# A two-helix minibinder against an Acidobacteriota chemotaxis protein

The binder covers a largely helical face of a methyl-accepting chemotaxis protein from Acidobacteriota, whose sequence here may be a single domain. Leucines, a tyrosine and several small residues line this surface, with charged side chains around them. The 65-residue binder lays two helices, joined by a loop, against it.

Target sequence: MLLTFSASAQTRTRRTSAPQKRRTTSKQSSRLDATRFNAQRLEIAGLSKDLTRFLYLYGRLSKDLELTGAQAESADAANKTKSGLVDSVHAMRDRLDQLESHFRFAQGLEHQYQMLQGVSGRADEAAQSVSSNQYDRAGRILLDIATQLTDVLLEMQ

Starting binder: DRERERERRIRRLLVVVERNARAILKAWFANRDRDRDGRREDVFERAFERFMRMFDRLLEELARQ

This is the structural model for those sequences.
């Protein structure tokens, strides 16, 4: 029983109820939400910026890989560049996975978490596409992820 | 007060970043489909650098108290 209610008399379960947190005044709720919101907003915005910068480099490097792939002299350098791109996408995937987790457990961000679900898996798909020389496909997946992140940011106002 | 002003600045920056992200992503995709020449590369690079500076401003505002 809830109250279970209270240590002194088991006043019915008021203690087992989570509404005490939910009963916070709008002022207390605003302070807590703003702090968590700001941390998550900063995290996703930073990741958005890093992904955007990566996309710029990716466009140039993947084009270079397509052009140099016909030259035997540069094959080793091209393979090193490709491996670096795959590693970078994997690092981005790991950051996206942490972002999903942080949003999943953040109070008040349930909708934003629904918008984010699956982004780390999509990043893994992009890495697989790079490994398979499908640079256009990988680029489109990464662009979709970047758009998804900015859409989530817009929902955090 | 100060928090409301900060949130207004953040909101405005978010809109600007979202609009420029769409433009940059479209330009990036178009650049992927063609060889570089001097004219197209310059336009894309200027737009990209402007966008990145606005991203930096957004991050600065988000990091403020």
């Amino acid at each position: 029983m809830l109250l279970t209610f209270s240590a002194s008399a088991q006043t019915r379960t008021r203690r087992t109820s989570a509404p005490q947190k939910r009963r916070t005044t709008s002022k207390q709720s605003s302070r807590l939400d703003a702090t968590r919101f700001n941390a998550q907003r900063l995290e996703i915005a930073g990741l958005s910026k890093d992904l955007t910068r990566f996309l710029y480099l990716y466009g140039r490097l993947s084009k270079d890989l397509e052009l140099t792939g016909a030259q035997a002299e540069s094959a080793d350098a091209a393979n090193k560049t490709k491996s670096g791109l795959v590693d970078s996408v994997h690092a981005m995937r790991d950051r996206l996975d942490q972002l999903e987790s942080h949003f999943r457990f953040a109070q008040g961000l349930e909708h934003q978490y629904q918008m984010l679900q699956g982004v780390s898996g999509r990043a893994d798909e992009a890495a697989q596409s790079v490994s398979s020389n499908q640079y256009d496909r990988a680029g489109r997946i990464l662009l979709d992820i970047a758009t998804q992140l900015t859409d989530v940011l817009l929902e955090m106002q | 007060d100060r928090e409301r002003e900060r949130e207004r600045r953040i909101r405005r920056l978010l809109v600007v970043v979202e609009r420029n992200a769409r433009a940059i992503l479209k330009a990036w995709f178009a650049n992927r489909d063609r060889d570089r020449d001097g004219r197209r590369e310059d336009v894309f690079e200027r737009a990209f650098e402007r966008f990145m500076r606005m991203f930096d401003r957004l991050l600065e505002e988000l990091a403020r108290q």

All structures and outcomes here are computed, and none has been confirmed by experiment. Each round edits the best design so far, called the parent, and is compared with it. Edits always refer to binder residues.

## Round 1: Arg64Phe

Arg64Phe is a predicted winner for binding the target. The position lies near the end of helix 2, where neither arginine nor phenylalanine keeps a steady hold on the target. Elsewhere, binder Arg6 moves away from the like-charged target Arg41, and binder Arg32 trades its salt bridge with target Glu66 for a hydrogen bond to the backbone of Gly59. These distant shifts do not clearly explain the gain. Phe64 is carried forward.

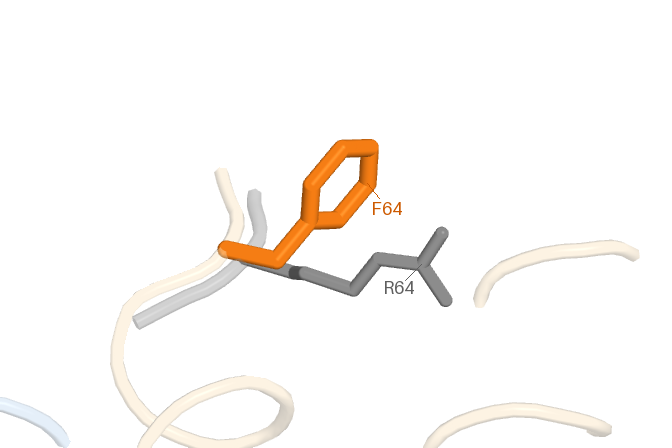
Arg64Phe, with the old side chain in gray and the new one in orange; target residues, blue in the close-ups, are too far away to be drawn here. Each close-up shows one of several predicted models, with close polar atoms joined by dashes; the text follows the consensus of the predictions, so the two can differ.

## Round 2: Leu59Ile

Predicted affinity for the target after Leu59Ile is essentially unchanged. On helix 2, the leucine rests against target Ala45, Gly46 and Lys49, while isoleucine, which branches closer to the backbone, reaches only Ala45. The wider contact appears to be dispensable. The parent keeps Leu59.

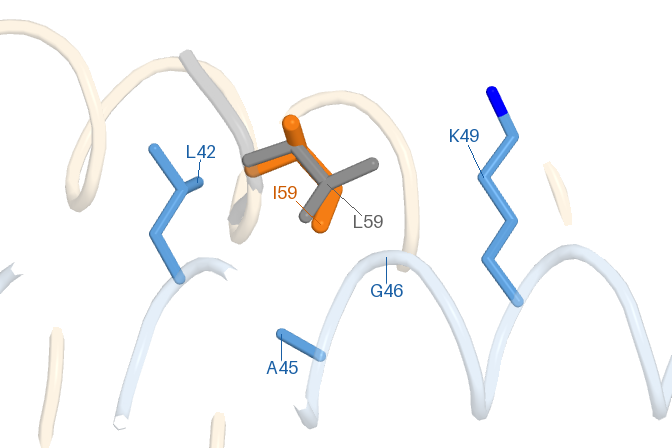
Leu59Ile beside target Leu42, Ala45, Gly46 and Lys49.

## Round 3: Trp28Phe

If the binder takes on Trp28Phe, its engagement with the target is predicted to be impaired. Both rings lie against target Tyr56, Gly59 and Arg60 from helix 1, but tryptophan also forms a hydrogen bond with the backbone of Tyr56. Phenylalanine has a smaller ring and no NH to donate, either of which may account for the drop. A new salt bridge between binder Asp33 and target Lys63 does not make up for it, and Trp28 stays.

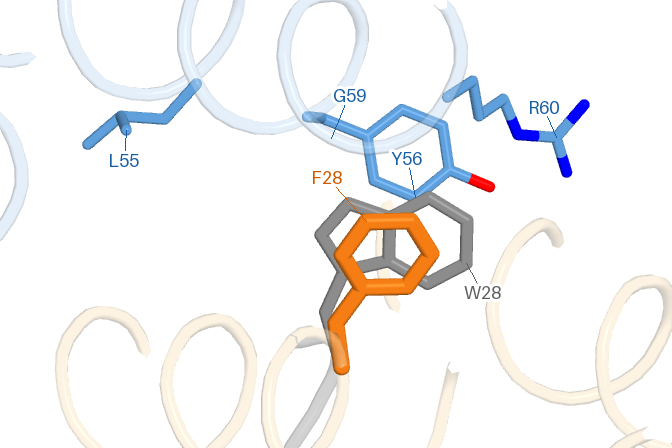
Trp28Phe with target Leu55, Tyr56, Gly59 and Arg60.

## Round 4: Leu14Ile

With Leu14Ile, binding is expected to increase relative to the parent. In the parent, this helix 1 leucine touches target Leu153, whereas isoleucine meets both Leu153 and Leu154. The side chains are equal in size and both hydrophobic, so the gain plausibly comes from a better-shaped fit to the leucine pair. Binder Gln65 also settles against target Asn38. Ile14 joins the parent.

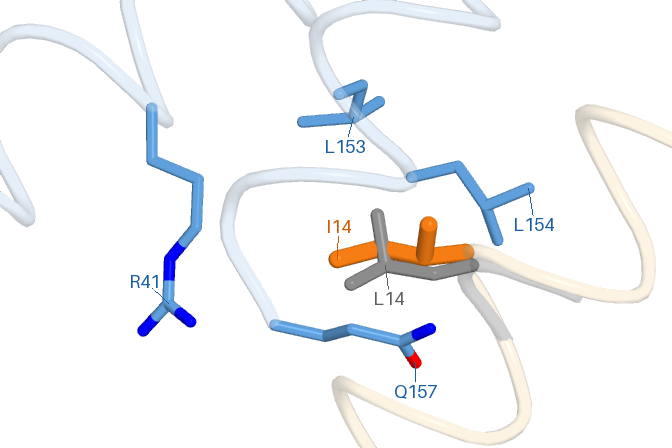
Leu14Ile among target Arg41, Leu153, Leu154 and Gln157.

## Round 5: Ile24Phe + Glu45Leu

As for Ile24Phe + Glu45Leu, the binder ends up binding better in the prediction. Ile24 on helix 1 has no lasting target contact, and Glu45 on helix 2 only grazes target Tyr56. Both replacements pack against that tyrosine. Covering its ring with nonpolar side chains from both helices is a likely source of the gain, though the credit cannot be divided between the edits. Both are carried forward.

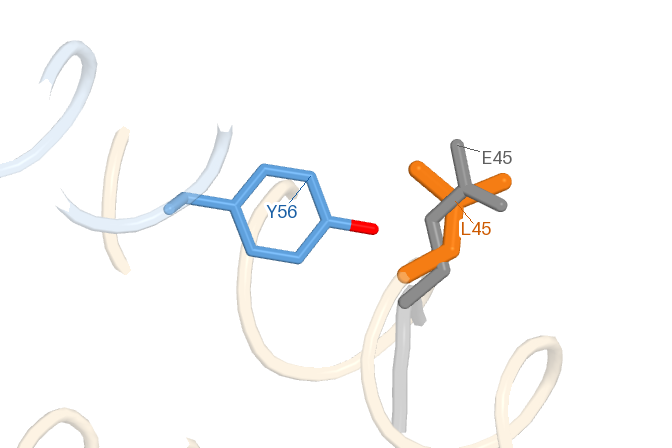
Glu45Leu next to target Tyr56.

## Round 6: Arg11Ser

Arg11Ser looks neutral for predicted binding. Serine touches target Gln157, the last residue of the target chain, as the much longer arginine does. This helix 1 position therefore seems to need neither length nor positive charge. The parent retains Arg11.

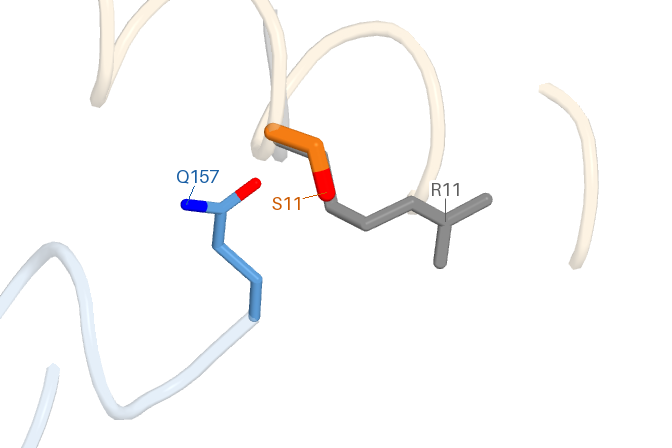
Arg11Ser next to target Gln157.

## Round 7: Glu7Asp + Leu25Val + Arg32Glu + Leu45Ile

Modelled affinity after Glu7Asp + Leu25Val + Arg32Glu + Leu45Ile is about the same. The shorter Asp7 gives up the salt bridge to target Arg41 and touches Ala34 instead. Val25 keeps target Leu143 but no longer reaches Thr52 or Leu55, while Ile45 still covers Tyr56.

The charge reversal at binder position 32 removes salt bridges to target Glu66 and Asp136, along with the hydrogen bond to Gly59. The contacts do not explain why so much can be lost at so little cost, although exposed salt bridges often contribute little because water competes for the charges. None of the edits is kept.

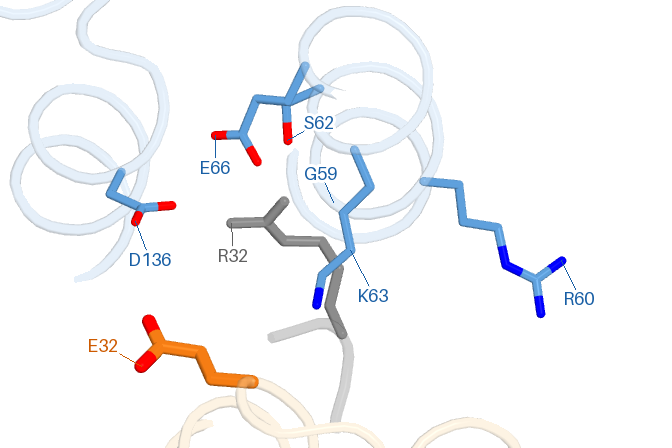
Arg32Glu with target Gly59, Arg60, Ser62, Lys63, Glu66 and Asp136.

## Round 8: Leu62Arg

If the binder takes on Leu62Arg, its engagement with the target is expected to be severely impaired. Leu62, near the end of helix 2, nestles against target Arg41 and Leu42 and makes a backbone hydrogen bond with Asn38. Arginine holds none of these, and binder Leu45 and Leu59 also lose touch with target Tyr56 and Lys49, respectively. A positive charge probably fits poorly between a leucine and another arginine, and it may loosen the helix more widely. Leu62 stays.

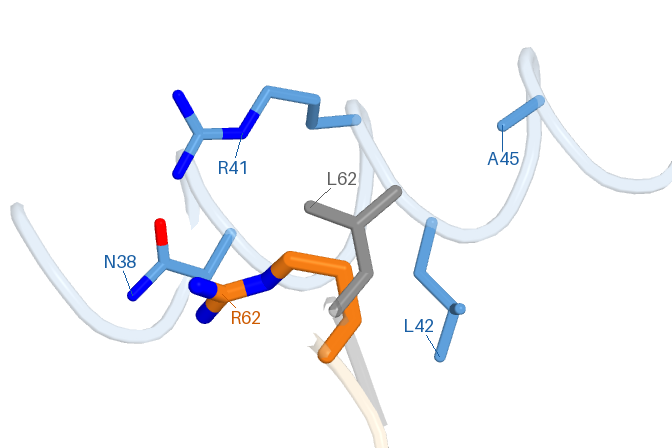
Leu62Arg with target Asn38, Arg41, Leu42 and Ala45.

## Round 9: Arg4Glu + Asn31Tyr + Arg36Pro + Phe55Leu

With Arg4Glu + Asn31Tyr + Arg36Pro + Phe55Leu, binding is expected to rise above that of the parent. Position 4 on helix 1 and position 36 in the loop make no steady target contact before or after, and Leu55 rests on target Ser48 and Lys49 just as phenylalanine does. The clearest change is at binder position 31. Asparagine makes no lasting contact there, but tyrosine lies against target Arg60 and Lys63 and forms a backbone hydrogen bond with Lys63.

Aromatic rings suit the long stems of basic side chains, so Tyr31 may contribute, but no variant isolates it. Nearby, binder Phe24 picks up target Thr52 and Leu55 as binder Leu25 releases them. All four edits enter the parent.

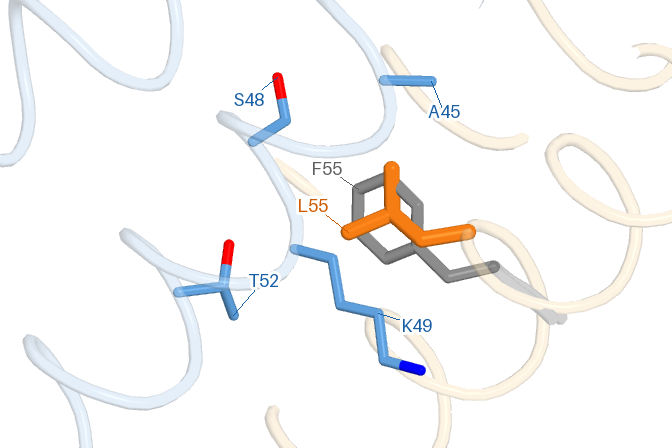
Phe55Leu beside target Ala45, Ser48, Lys49 and Thr52.

## Round 10: Met52Ile + Ala63Arg

As for Met52Ile + Ala63Arg, the binder is predicted to bind about as well as before. Isoleucine takes over methionine's packing against target Lys49, Thr52 and Arg53, suggesting that either nonpolar shape serves at this point on helix 2. Position 63 only brushes target Leu42 with either side chain. The parent is unchanged.

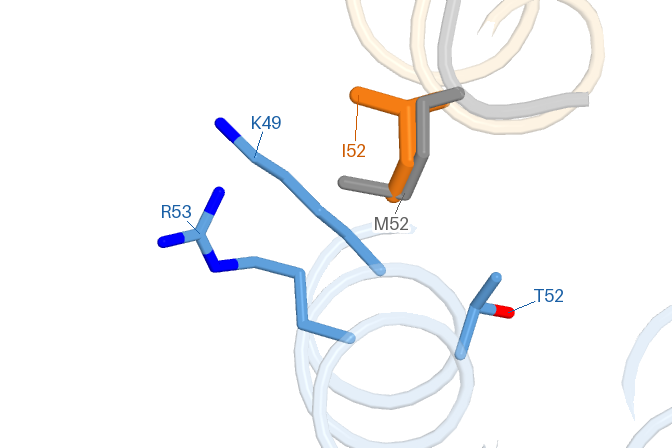
Met52Ile against target Lys49, Thr52 and Arg53.

## Round 11: Glu3Asp + Glu18Lys + Asp56Glu + Leu62Met

Glu3Asp + Glu18Lys + Asp56Glu + Leu62Met counts as neutral for predicted binding. Asp3 loses the salt bridge to target Arg31, while Lys18 turns a like-charge encounter with target Asp151 into a salt bridge but gives up Thr150. Glu56 keeps the pairing with target Lys49. Gains and losses may cancel, or each may be small.

Met62 preserves the leucine's contacts with target Asn38, Arg41 and Leu42. Set beside round 8, this suggests that the site accepts a flexible side chain provided it is nonpolar. The edits are not retained.

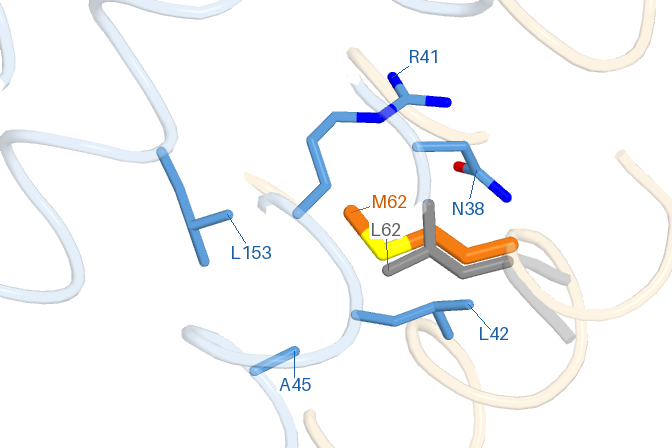
Leu62Met with target Asn38, Arg41, Leu42, Ala45 and Leu153.

## Round 12: Ala63Arg

Computed affinity after Ala63Arg alone is effectively unchanged. As in round 10, the arginine merely skims target Leu42, as alanine does. The residue that is so costly at binder position 62 is tolerated one step along, probably because the turn of the helix points it away from the interface. Ala63 remains.

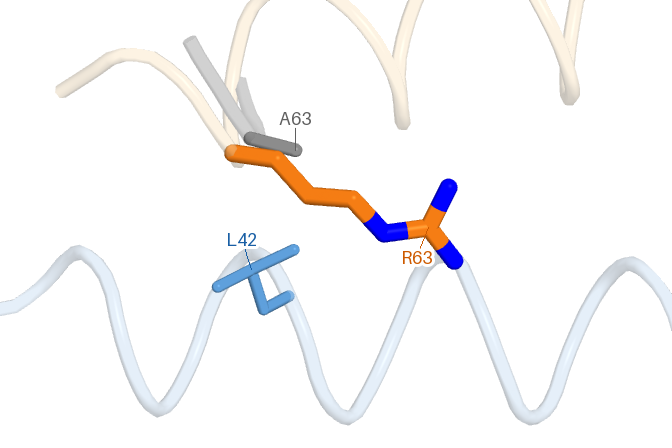
Ala63Arg near target Leu42.

## Round 13: Arg11Leu + Glu41Val + Phe48Thr + Phe51Asp

If the binder takes on Arg11Leu + Glu41Val + Phe48Thr + Phe51Asp, the prediction is for greatly impaired engagement. Phe48 spans target Thr52, Arg53 and Tyr56, but threonine reaches only Tyr56. Asp51 loses the phenylalanine's contact with target Thr52. Val41 still touches target Arg60 without the salt bridge, and Leu11 sits against target Arg41 instead of Gln157.

The whole binder shifts, and its Ile14 leaves target Leu154 and Gln157. New salt bridges from binder Glu49 and Asp56 to target Arg53 do not compensate. Stripping two aromatic rings from the middle of helix 2 is a plausible cause, though the edits are not separated. All are dropped.

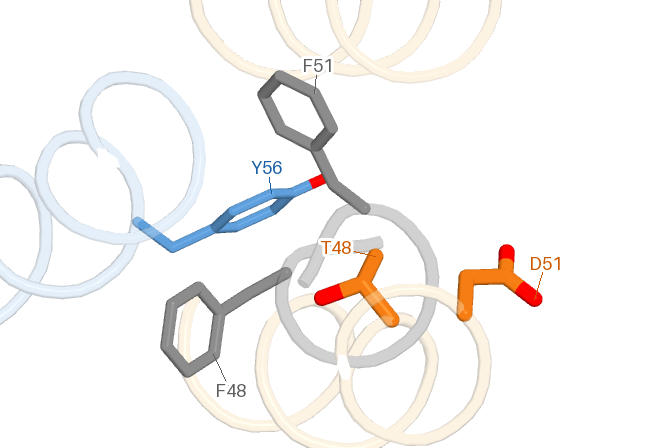
Phe48Thr + Phe51Asp near target Tyr56, with the old binder laid onto the new pose.

## Round 14: Ala21Gly + Phe29Trp + Phe51Ile + Leu59Glu

With Ala21Gly + Phe29Trp + Phe51Ile + Leu59Glu, binding is expected to stay level with the parent. Gly21 loses alanine's contact with target Thr150, while the larger Trp29 adds target Asp136 to the existing Arg140 and Leu143. Ile51 keeps target Thr52, so an aromatic ring seems unnecessary there.

Glu59 lies along target Leu42, Ala45 and Lys49, forming a hydrogen bond to the Gly46 backbone and a salt bridge with Lys49. These polar partners may be why a charge can stand in for leucine. The parent stays as it is.

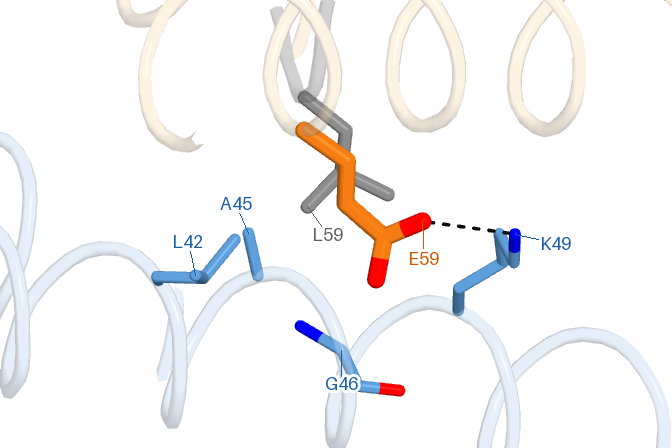
Leu59Glu with target Leu42, Ala45, Gly46 and Lys49.

## Round 15: Ala21Leu + Phe51His

As for Ala21Leu + Phe51His, the binder ends up with weaker predicted binding. Leu21 contacts target Thr52 instead of Thr150, and His51 loses the phenylalanine's hold on Thr52. The binder shifts position, breaking the salt bridge between its Glu7 and target Arg41 and bringing its Arg11 close to that same positive charge.

Leucine may be too bulky at position 21, where alanine and glycine both fit. Histidine, like aspartate in round 13, may be too polar for position 51. Either or both could be responsible, and neither edit is kept.

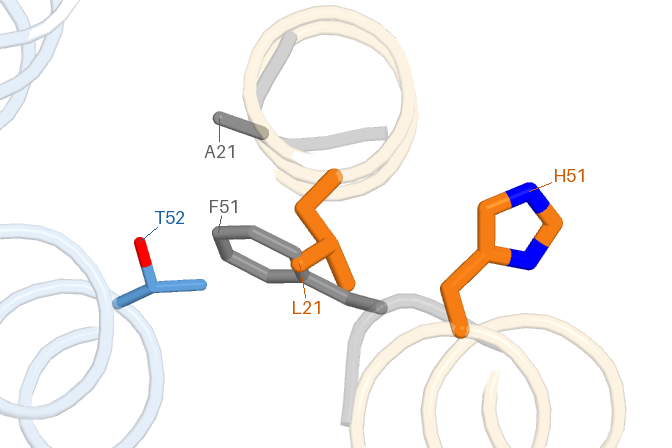
Ala21Leu + Phe51His near target Thr52, with the old binder laid onto the new pose.

## Round 16: Trp28Phe + Arg32Val

Trp28Phe + Arg32Val is a predicted loser for binding the target. In this parent, Trp28 forms a hydrogen bond with the backbone of target Leu55 and fits among Tyr58, Gly59, Gly139 and Leu143. Phenylalanine touches Leu55, Gly59 and Leu143 but cannot make that bond. Val32 touches only target Gly59, giving up the arginine's hydrogen bonds to Gly59 and Ser62 and its salt bridges to Glu66 and Asp136.

Trp28Phe alone is unfavorable in round 3, while losing Arg32 is tolerated among the edits of round 7. That makes the tryptophan the likelier cause, without clearing Val32. The parent is retained.

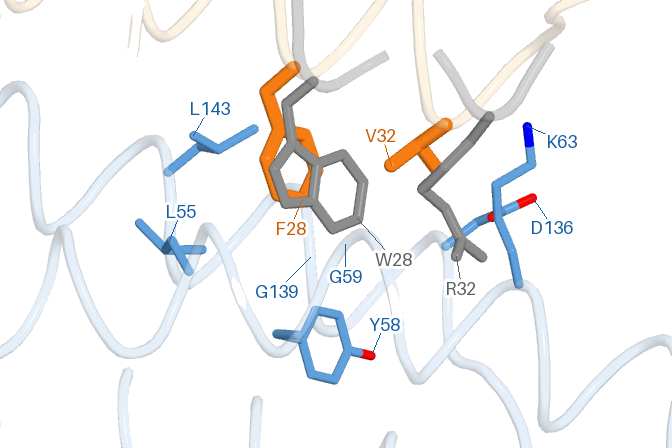
Trp28Phe + Arg32Val with target Leu55, Tyr58, Gly59, Lys63, Asp136, Gly139 and Leu143.

## The best design

The best design comes from round 9 and carries Arg4Glu + Leu14Ile + Ile24Phe + Asn31Tyr + Arg36Pro + Glu45Leu + Phe55Leu + Arg64Phe. It is predicted to bind far better than the starting binder, and its interface is modelled with confidence.

Final binder: DREEERERRIRRLIVVVERNARAFLKAWFAYRDRDPDGRREDVFLRAFERFMRMLDRLLEELAFQ

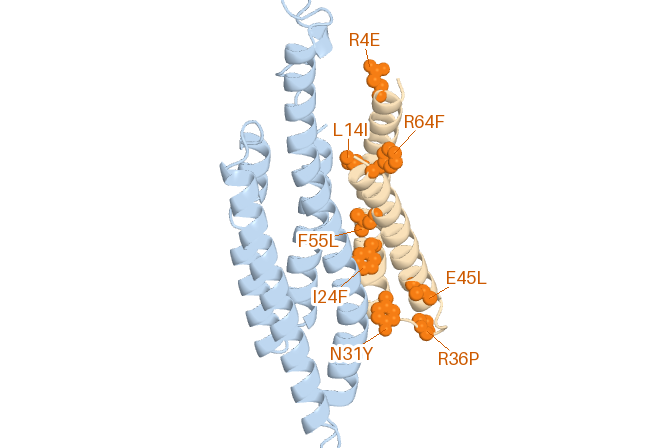
The final complex, with the target in pale blue, the binder in pale orange and the side chains that differ from the start as orange spheres.

## What this target wants from a binder

The predictions favor nonpolar cover over target Thr52, Leu55, Tyr56 and Leu143, supplied by binder Phe24, Leu25, Phe44, Leu45, Phe48 and Phe51. Beside this patch, they favor tryptophan at binder position 28, with its broad ring and its hydrogen bond to the target backbone. Tyr31 appears to extend the cover to target Arg60 and Lys63. At the other end, they prefer isoleucine to leucine at binder position 14, against target Leu153 and Leu154, and accept leucine or methionine at 62, against target Arg41 and Leu42.

Binder positions 11, 59 and 63 appear permissive, and adding or removing peripheral salt bridges shows no clear effect of its own. The firmest predicted warnings are against arginine at binder position 62 and phenylalanine at 28. With less certainty, since these changes come only in combinations, the predictions also disfavor polar residues at binder positions 48 and 51 and a bulky one at 21.